Designing a nanobody against Pseudomonas aeruginosa holo-ACP synthase

This site on holo-ACP synthase from Pseudomonas aeruginosa mixes acidic, basic and oily side chains. A binder must cover the oily ones while finding partners for the charges it shields from water. All structures and binding outcomes here are computed by a prediction model, not measured.

Target sequence: MPESIIKGHGLDIVDVDEFATLFSGEKITFLSRYFTEKELSATPNDQRRFSRLAGRFAAKEATLKALMTAWGDGVSFTDVEILNHSTGAPWVRLHRKLDALAKDKGISEFHISISHTEKLAVASSIAISAS

Starting nanobody: QVQLQESGGGLVQAGDSLRLSCTTSGSSYRILEVGWFRQAPGEEREFGASIILDGRTDYADSVKGRFTISRDNAKNTVYLQMNSLKAEDTAVYYCAAAALTGDGRPGGYNYWGQGTQVTVSS

This is the structural model for those sequences.
Amino acid sequence: MPESIIKGHGLDIVDVDEFATLFSGEKITFLSRYFTEKELSATPNDQRRFSRLAGRFAAKEATLKALMTAWGDGVSFTDVEILNHSTGAPWVRLHRKLDALAKDKGISEFHISISHTEKLAVASSIAISAS
Amino acid sequence: QVQLQESGGGLVQAGDSLRLSCTTSGSSYRILEVGWFRQAPGEEREFGASIILDGRTDYADSVKGRFTISRDNAKNTVYLQMNSLKAEDTAVYYCAAAALTGDGRPGGYNYWGQGTQVTVSS
Repeated sequence: MPESIIKGHGLDIVDVDEFATLFSGEKITFLSRYFTEKELSATPNDQRRFSRLAGRFAAKEATLKALMTAWGDGVSFTDVEILNHSTGAPWVRLHRKLDALAKDKGISEFHISISHTEKLAVASSIAISAS
Repeated sequence: QVQLQESGGGLVQAGDSLRLSCTTSGSSYRILEVGWFRQAPGEEREFGASIILDGRTDYADSVKGRFTISRDNAKNTVYLQMNSLKAEDTAVYYCAAAALTGDGRPGGYNYWGQGTQVTVSS
């Protein structure tokens, strides 16, 4: 087994109802500001939609924390894409500046975990280098 | 809690420029979006411009090309540069924030400033 080194860890928690109110009724805030079309199409439009989206949002935040960087200056919410394997397990794809940053830090993968209730969404992201 | 303070309002002539500032302060909150809204007497409050945490912006059609929203993270300040002002731009201008605070407070833009008067005479 190749030895893996933890390069960073991020954790985030999001109030689901509070998160959902960003998108209720008003066209001022759009889901597309925070999620790619692929992320949105993969999320069923049912009663649990906003708990799932809050979980993905928490995963984006956790991943940014694991990279020890911040939003802005060419780093957008859609540059952290939270996708699912066919098994349903989440994984992260980075784009543009964040992808380059992760490579410069020697990070080869992220291990993420997402959990949520009706009220809270939590995500963890561990940045790992493969030697 | 998040507090927002507008400044930079005043009386100007049509064709002039004016820059509004919105300074945010308060305890540990995540501010995701800051927007400028305006309300003329007897009218409903209308959206003007917004900037999200990652720097992307949006504008109402009525102000596109004349107004520019920007942010200085070091100063916790969002600006609204208003050029080519017209009499119909006369309004109270409000800064507002969409923030995640963990207290479940409803309504997208959940924190509002007191407003600053902009008057454009012709």

Numbering runs sequentially along each chain rather than following an antibody scheme. The nanobody's binding loops are CDR1, CDR2 and CDR3. Each variant is compared with the baseline, the best design so far, which begins as the starting nanobody.

1. Q: How should I52L, in CDR2, rank against the baseline? A: Below it, in predicted binding. Leucine rests against target R33 just as isoleucine does, and binder L32 gains contact with target L22. The contacts do not explain the decline.

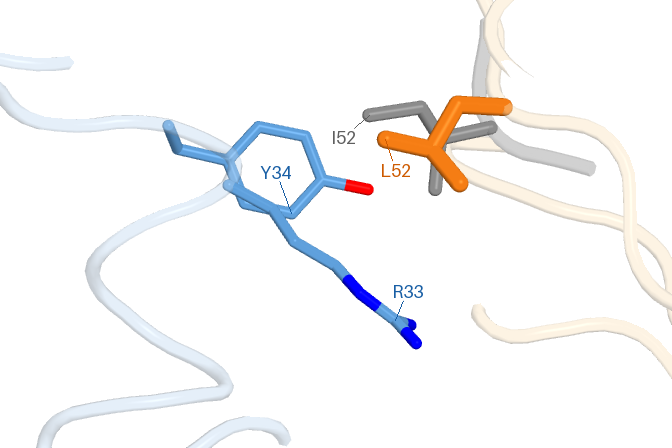
I52L beside target R33 and Y34, with the old side chain gray, the new one orange and target residues blue. Only one of the repeated predictions is pictured each time, with dashes for its possible hydrogen bonds; the text counts only contacts that most of the models share.

2. Q: Does G102H, in CDR3, gain or lose affinity? A: It loses predicted affinity. The backbone hydrogen bond to target E18 survives, and binder D103 no longer sits near that like charge. Histidine adds no contact of its own, so it may bring polar bulk without compensation.

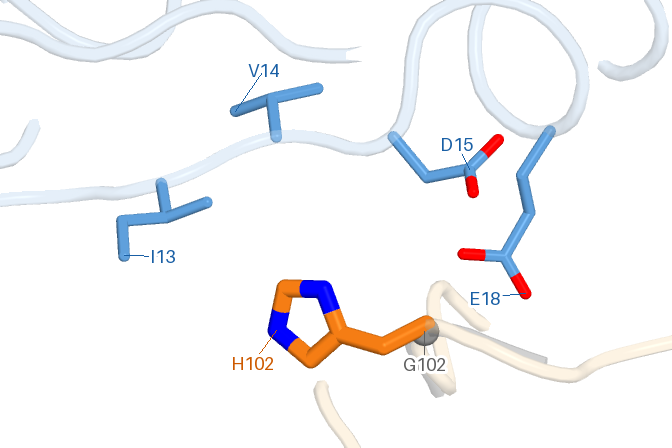
G102H with target I13, V14, D15 and E18.

3. Q: Would A99H, in CDR3, make the nanobody bind any differently? A: Yes, far more weakly in the model. Alanine grazes target E18, whereas histidine grazes target L22. Binder R30 loses its salt bridge to target E61, and binder G108 its backbone hydrogen bond to target T21. The larger ring may disturb how the loops sit.

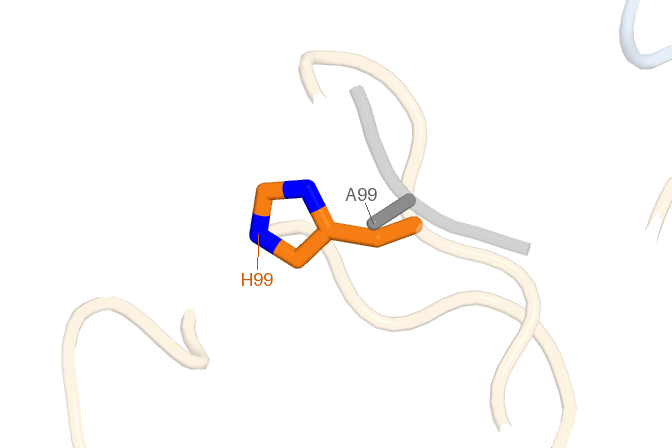
A99H, with no target residue close enough to be drawn.

4. Q: Are D54Y and R56S in CDR2, with G104R in CDR3, beneficial, detrimental or neutral? A: Detrimental, by prediction. Y54 lies against target L64, W71 and F77, and R104 forms salt bridges with target D15 and D17. However, the hydrogen bonds from binder D54 and R56 to the backbones of target F77 and R33 disappear. New contacts need not repay lost ones, though no single change can be blamed.

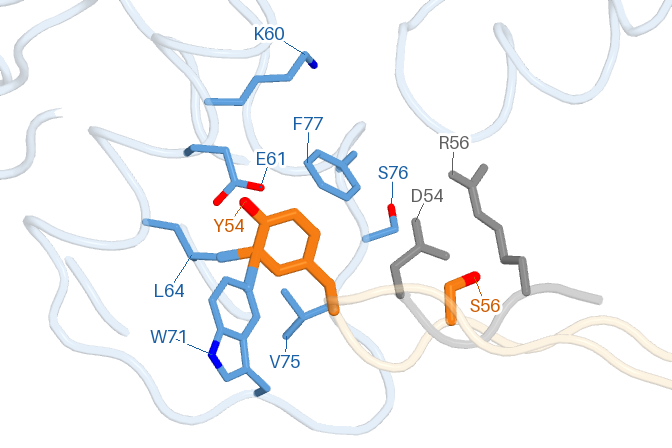
D54Y and R56S with target K60, E61, L64, W71, V75, S76 and F77.

5. Q: Do I52L, R56S and G104L together improve or spoil binding? A: They seem to do neither in the model, and the baseline stays. L52 reaches target Y34 as well as R33, S56 has a backbone hydrogen bond to R33, and L104 leans on target D17 and E18. Binder D58 loses its salt bridge to target R33, and binder L100 leaves target F57. Gains and losses plausibly cancel.

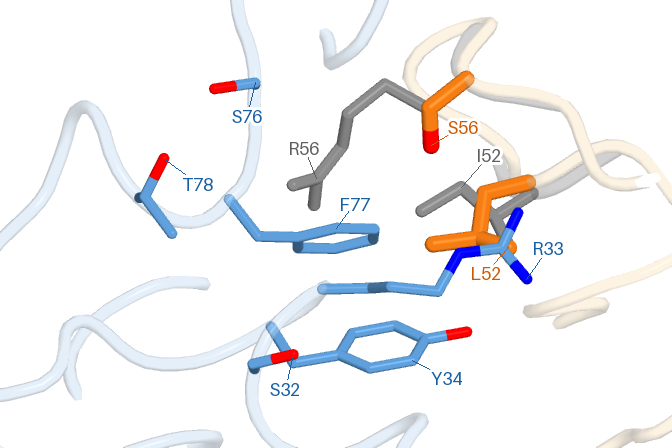
R56S and I52L with target S32, R33, Y34, S76, F77 and T78.

6. Q: Where does R30H, in CDR1, rank against the baseline? A: Lower, in predicted binding. Arginine forms salt bridges with target D12 and E61 and a hydrogen bond to the backbone of target I13. Histidine only hydrogen-bonds to D12 and rests on E61. Shorter and mostly uncharged, it probably serves this acidic patch less well.

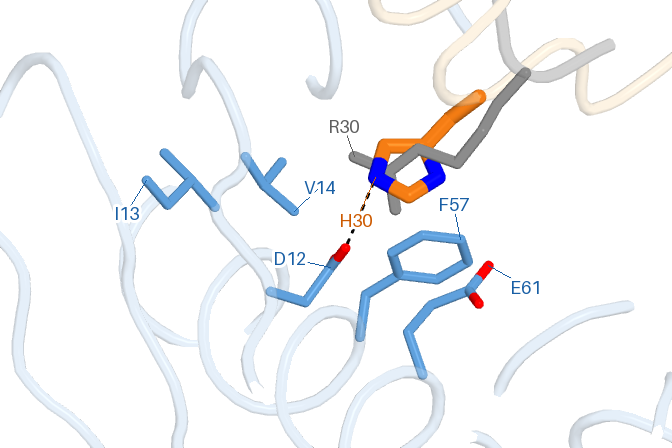
R30H with target D12, I13, V14, F57 and E61.

7. Q: Is affinity gained or lost with G107L, in CDR3? A: Predicted affinity falls sharply. Glycine lightly touches target T21, but with leucine the model cannot place the nanobody reliably. There are no new contacts to interpret, though crowding or lost backbone freedom is plausible.

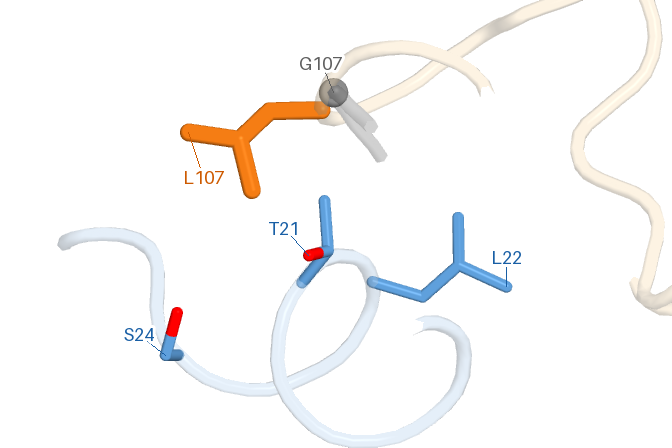
G107L with target T21, L22 and S24.

8. Q: Would G107R alter binding? A: Yes, it is predicted to weaken it. Arginine settles against target T21, while binder E33 loses its hydrogen bond to target Y34. A flexible side chain may fit more easily than branched leucine, but glycine outranks both.

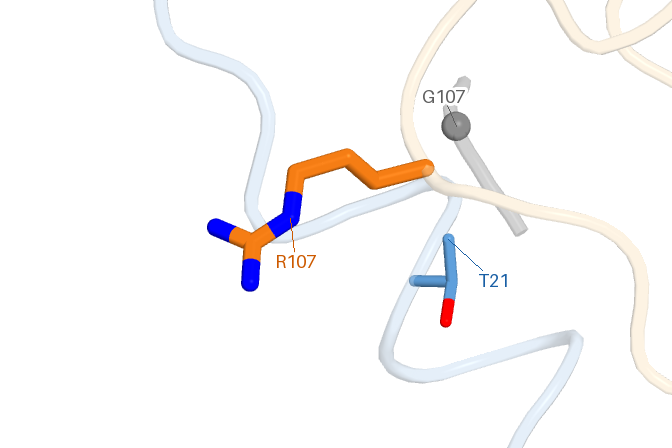
G107R beside target T21.

9. Q: Which label suits L53P, in CDR2: beneficial, detrimental or neutral? A: The prediction is detrimental. Leucine covers target W71 and F77, whereas proline reaches only F77. Binder L100 also loses contact with target F57. This aromatic patch seems to prefer leucine's reach, and proline may also reshape the loop.

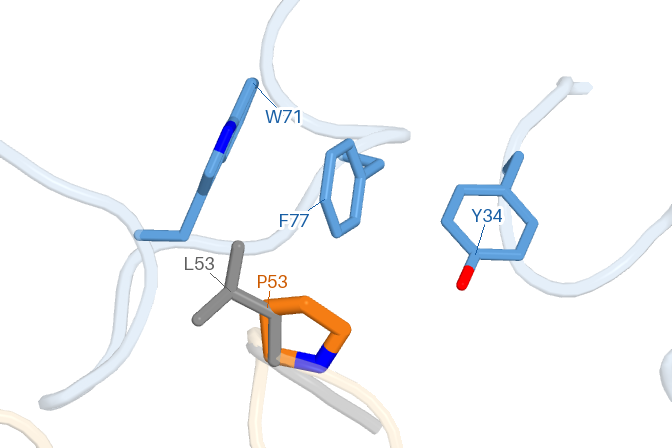
L53P with target Y34, W71 and F77.

10. Q: Do R30M, D54N and D103E, one in each loop, help or spoil binding? A: They spoil predicted binding badly. M30 trades arginine's salt bridges for packing against target F57, E61 and F77. N54 hydrogen-bonds to target S76 instead of the F77 backbone, and E103 only brushes target E18. Losing the positive charge is a likely contributor, given R30H, but it is not isolated here.

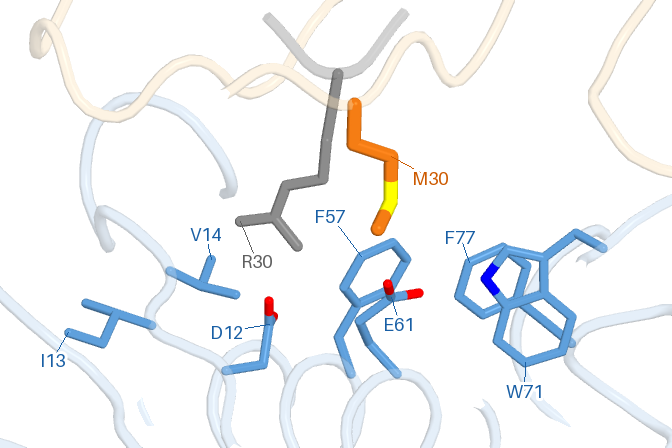
R30M with target D12, I13, V14, F57, E61, W71 and F77.

11. Q: How should A98R, in CDR3, rank? A: Below the baseline, in the model. Alanine scarcely meets target L22, while arginine presses against target L22 and F30 and forms a salt bridge with target E26. Binder E33, however, loses its hydrogen bond to target Y34. The added bulk may cost more than the new pairing returns.

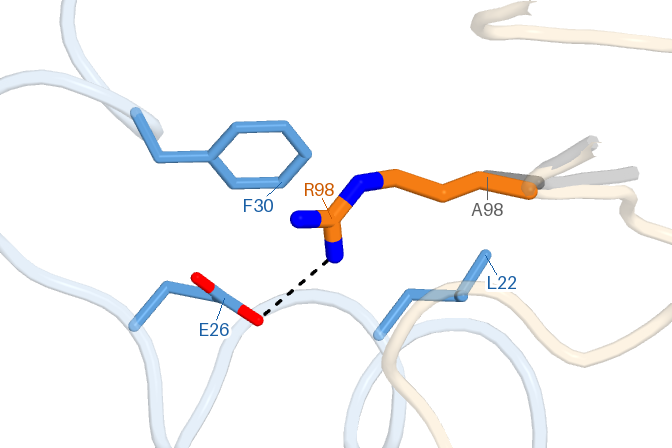
A98R with target L22, E26 and F30.

12. Q: Do R30Y, G102A and P106Y together gain or lose affinity? A: They lose a great deal of predicted affinity. Tyrosines replace the arginine that pairs with target D12 and E61 and the proline beside target T21, while alanine enlarges a residue bonded to target E18. No trustworthy complex emerges, so the cause remains unassigned.

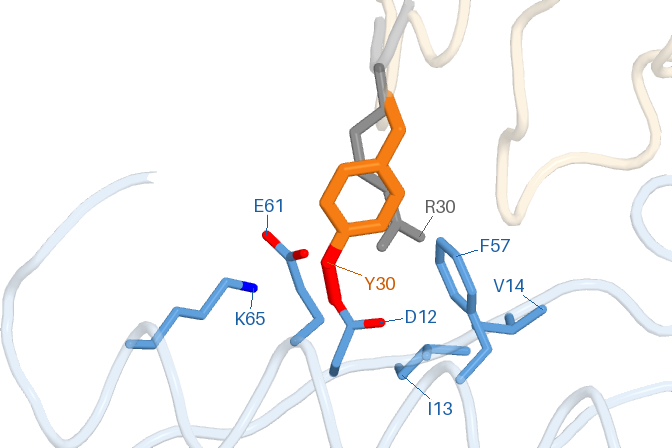
R30Y with target D12, I13, V14, F57, E61 and K65.

13. Q: Would S50D, in CDR2, make the nanobody bind differently? A: Yes, more strongly by prediction. Serine makes only glancing contact with target R33, whereas aspartate forms a salt bridge with it. Binder L100 also gains target F19, and nothing is lost. A short acidic side chain appears well placed for this positive charge. S50D joins the baseline.

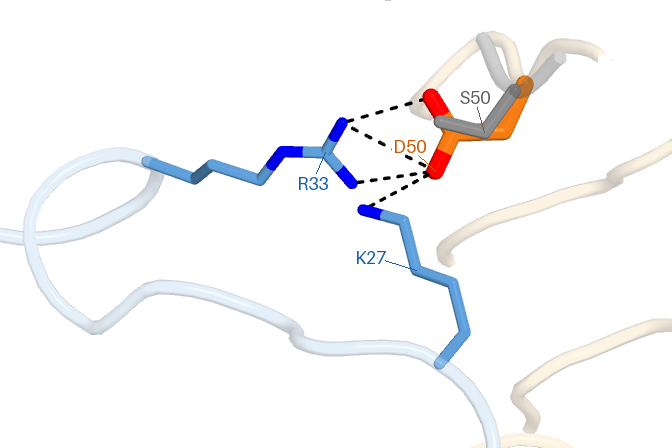
S50D with target K27 and R33.

14. Q: Is P106G, in CDR3, beneficial, detrimental or neutral? A: Beneficial, in the model. Proline skims target T21, while glycine makes a backbone hydrogen bond to target E18. Binder G104 and G108 gain backbone hydrogen bonds to target E18 and T21, respectively. Removing proline frees a backbone NH and probably lets the loop settle around the glutamate. P106G is carried forward with S50D.

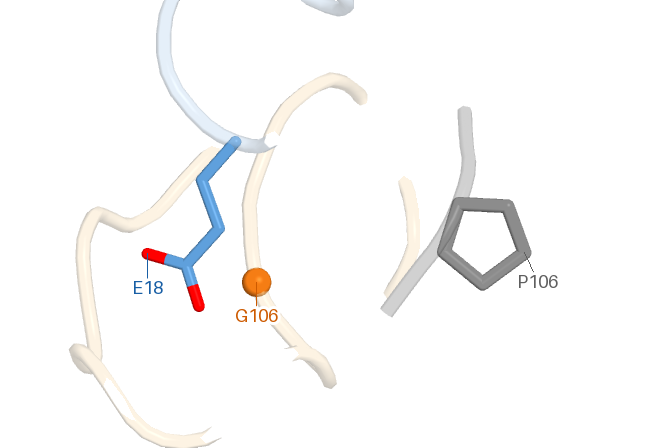
P106G beside target E18, with the old binder laid onto the new pose.

15. Q: Do L32S, D54E and G107D improve or spoil binding? A: They spoil it severely in the prediction. The changes shrink the CDR1 leucine on target F57, lengthen the aspartate at target S76 and F77, and put an acid near target E18, T21 and L22. The model finds no dependable placement. Earlier replacements of binder G107 make it a suspect, but all three could contribute.

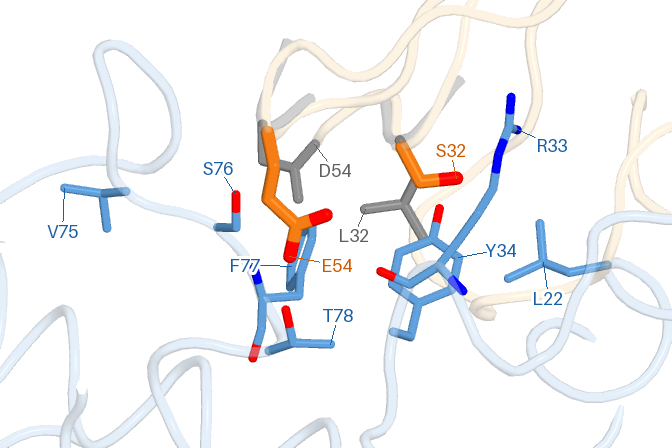
D54E and L32S with target L22, R33, Y34, V75, S76, F77 and T78, the variant laid onto the earlier design's pose.

16. Q: How does the L32F, R56Q and G104R variant rank? A: Far below the baseline, in predicted binding. F32 still meets target F57, and Q56 preserves arginine's contacts with target R33. R104 gains a salt bridge to target D15, but the backbone hydrogen bonds from binder positions 104 and 106 to target E18 vanish, as does binder E33's salt bridge to target R33. Disruption around E18 is one possible cause.

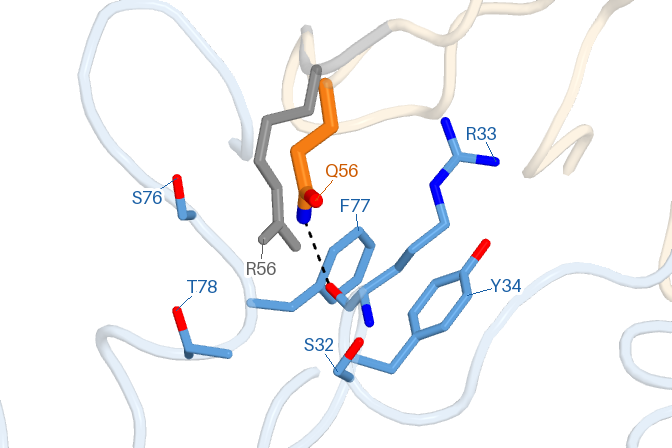
R56Q with target S32, R33, Y34, S76, F77 and T78.

17. Q: Do R56Q, L100E and G102L together gain or lose affinity? A: They gain predicted affinity, and all three enter the baseline. Q56 keeps its contacts with target R33, without arginine's like charge. E100 largely gives up leucine's packing on target E18, F19 and F57. L102 keeps the backbone hydrogen bond to E18 and lies along target I13, V14 and D15, a strand that may suit leucine better than histidine. Binder Y29 gains hydrogen bonds to target D12 and I13, while binder R30 loses its bond to I13 and nears positive target K65. The credit belongs to the combination.

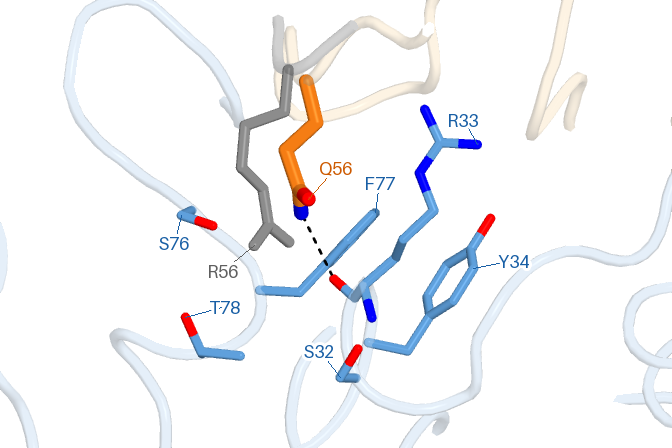
R56Q with target S32, R33, Y34, S76, F77 and T78.

This variant is the best overall. It carries S50D, R56Q, L100E, G102L and P106G, has a confidently modelled interface, and is predicted to bind far better than the start.

Final nanobody: QVQLQESGGGLVQAGDSLRLSCTTSGSSYRILEVGWFRQAPGEEREFGADIILDGQTDYADSVKGRFTISRDNAKNTVYLQMNSLKAEDTAVYYCAAAAETLDGRGGGYNYWGQGTQVTVSS

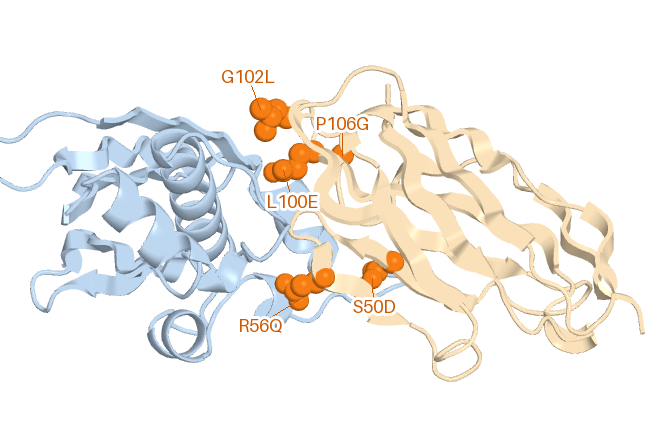
The final complex, with the target pale blue, the binder pale orange and side chains that differ from the start as orange spheres.

What does this target want? The predictions favor matched charges: arginine at binder position 30 for target D12 and E61, and aspartate at 50 for target K27 and R33. They favor hydrophobic side chains at binder 32, 52 and 53 against target F57, Y34, W71 and F77, with binder E33 and D54 supplying hydrogen bonds nearby. In the final model, binder framework residues F37, R45, F47 and W112 also engage target E26 or K27.

Around target E18 and T21, the predictions favor a glycine-rich CDR3 that offers backbone hydrogen bonds, especially with glycine at 106 and 107. Binder Q56, E100 and L102 are supported only as a set. They disfavor removing the charge at binder 30, putting proline at 53, and adding bulky side chains at 98, 99 or 107. An extra salt bridge does not ensure better predicted binding when existing contacts give way.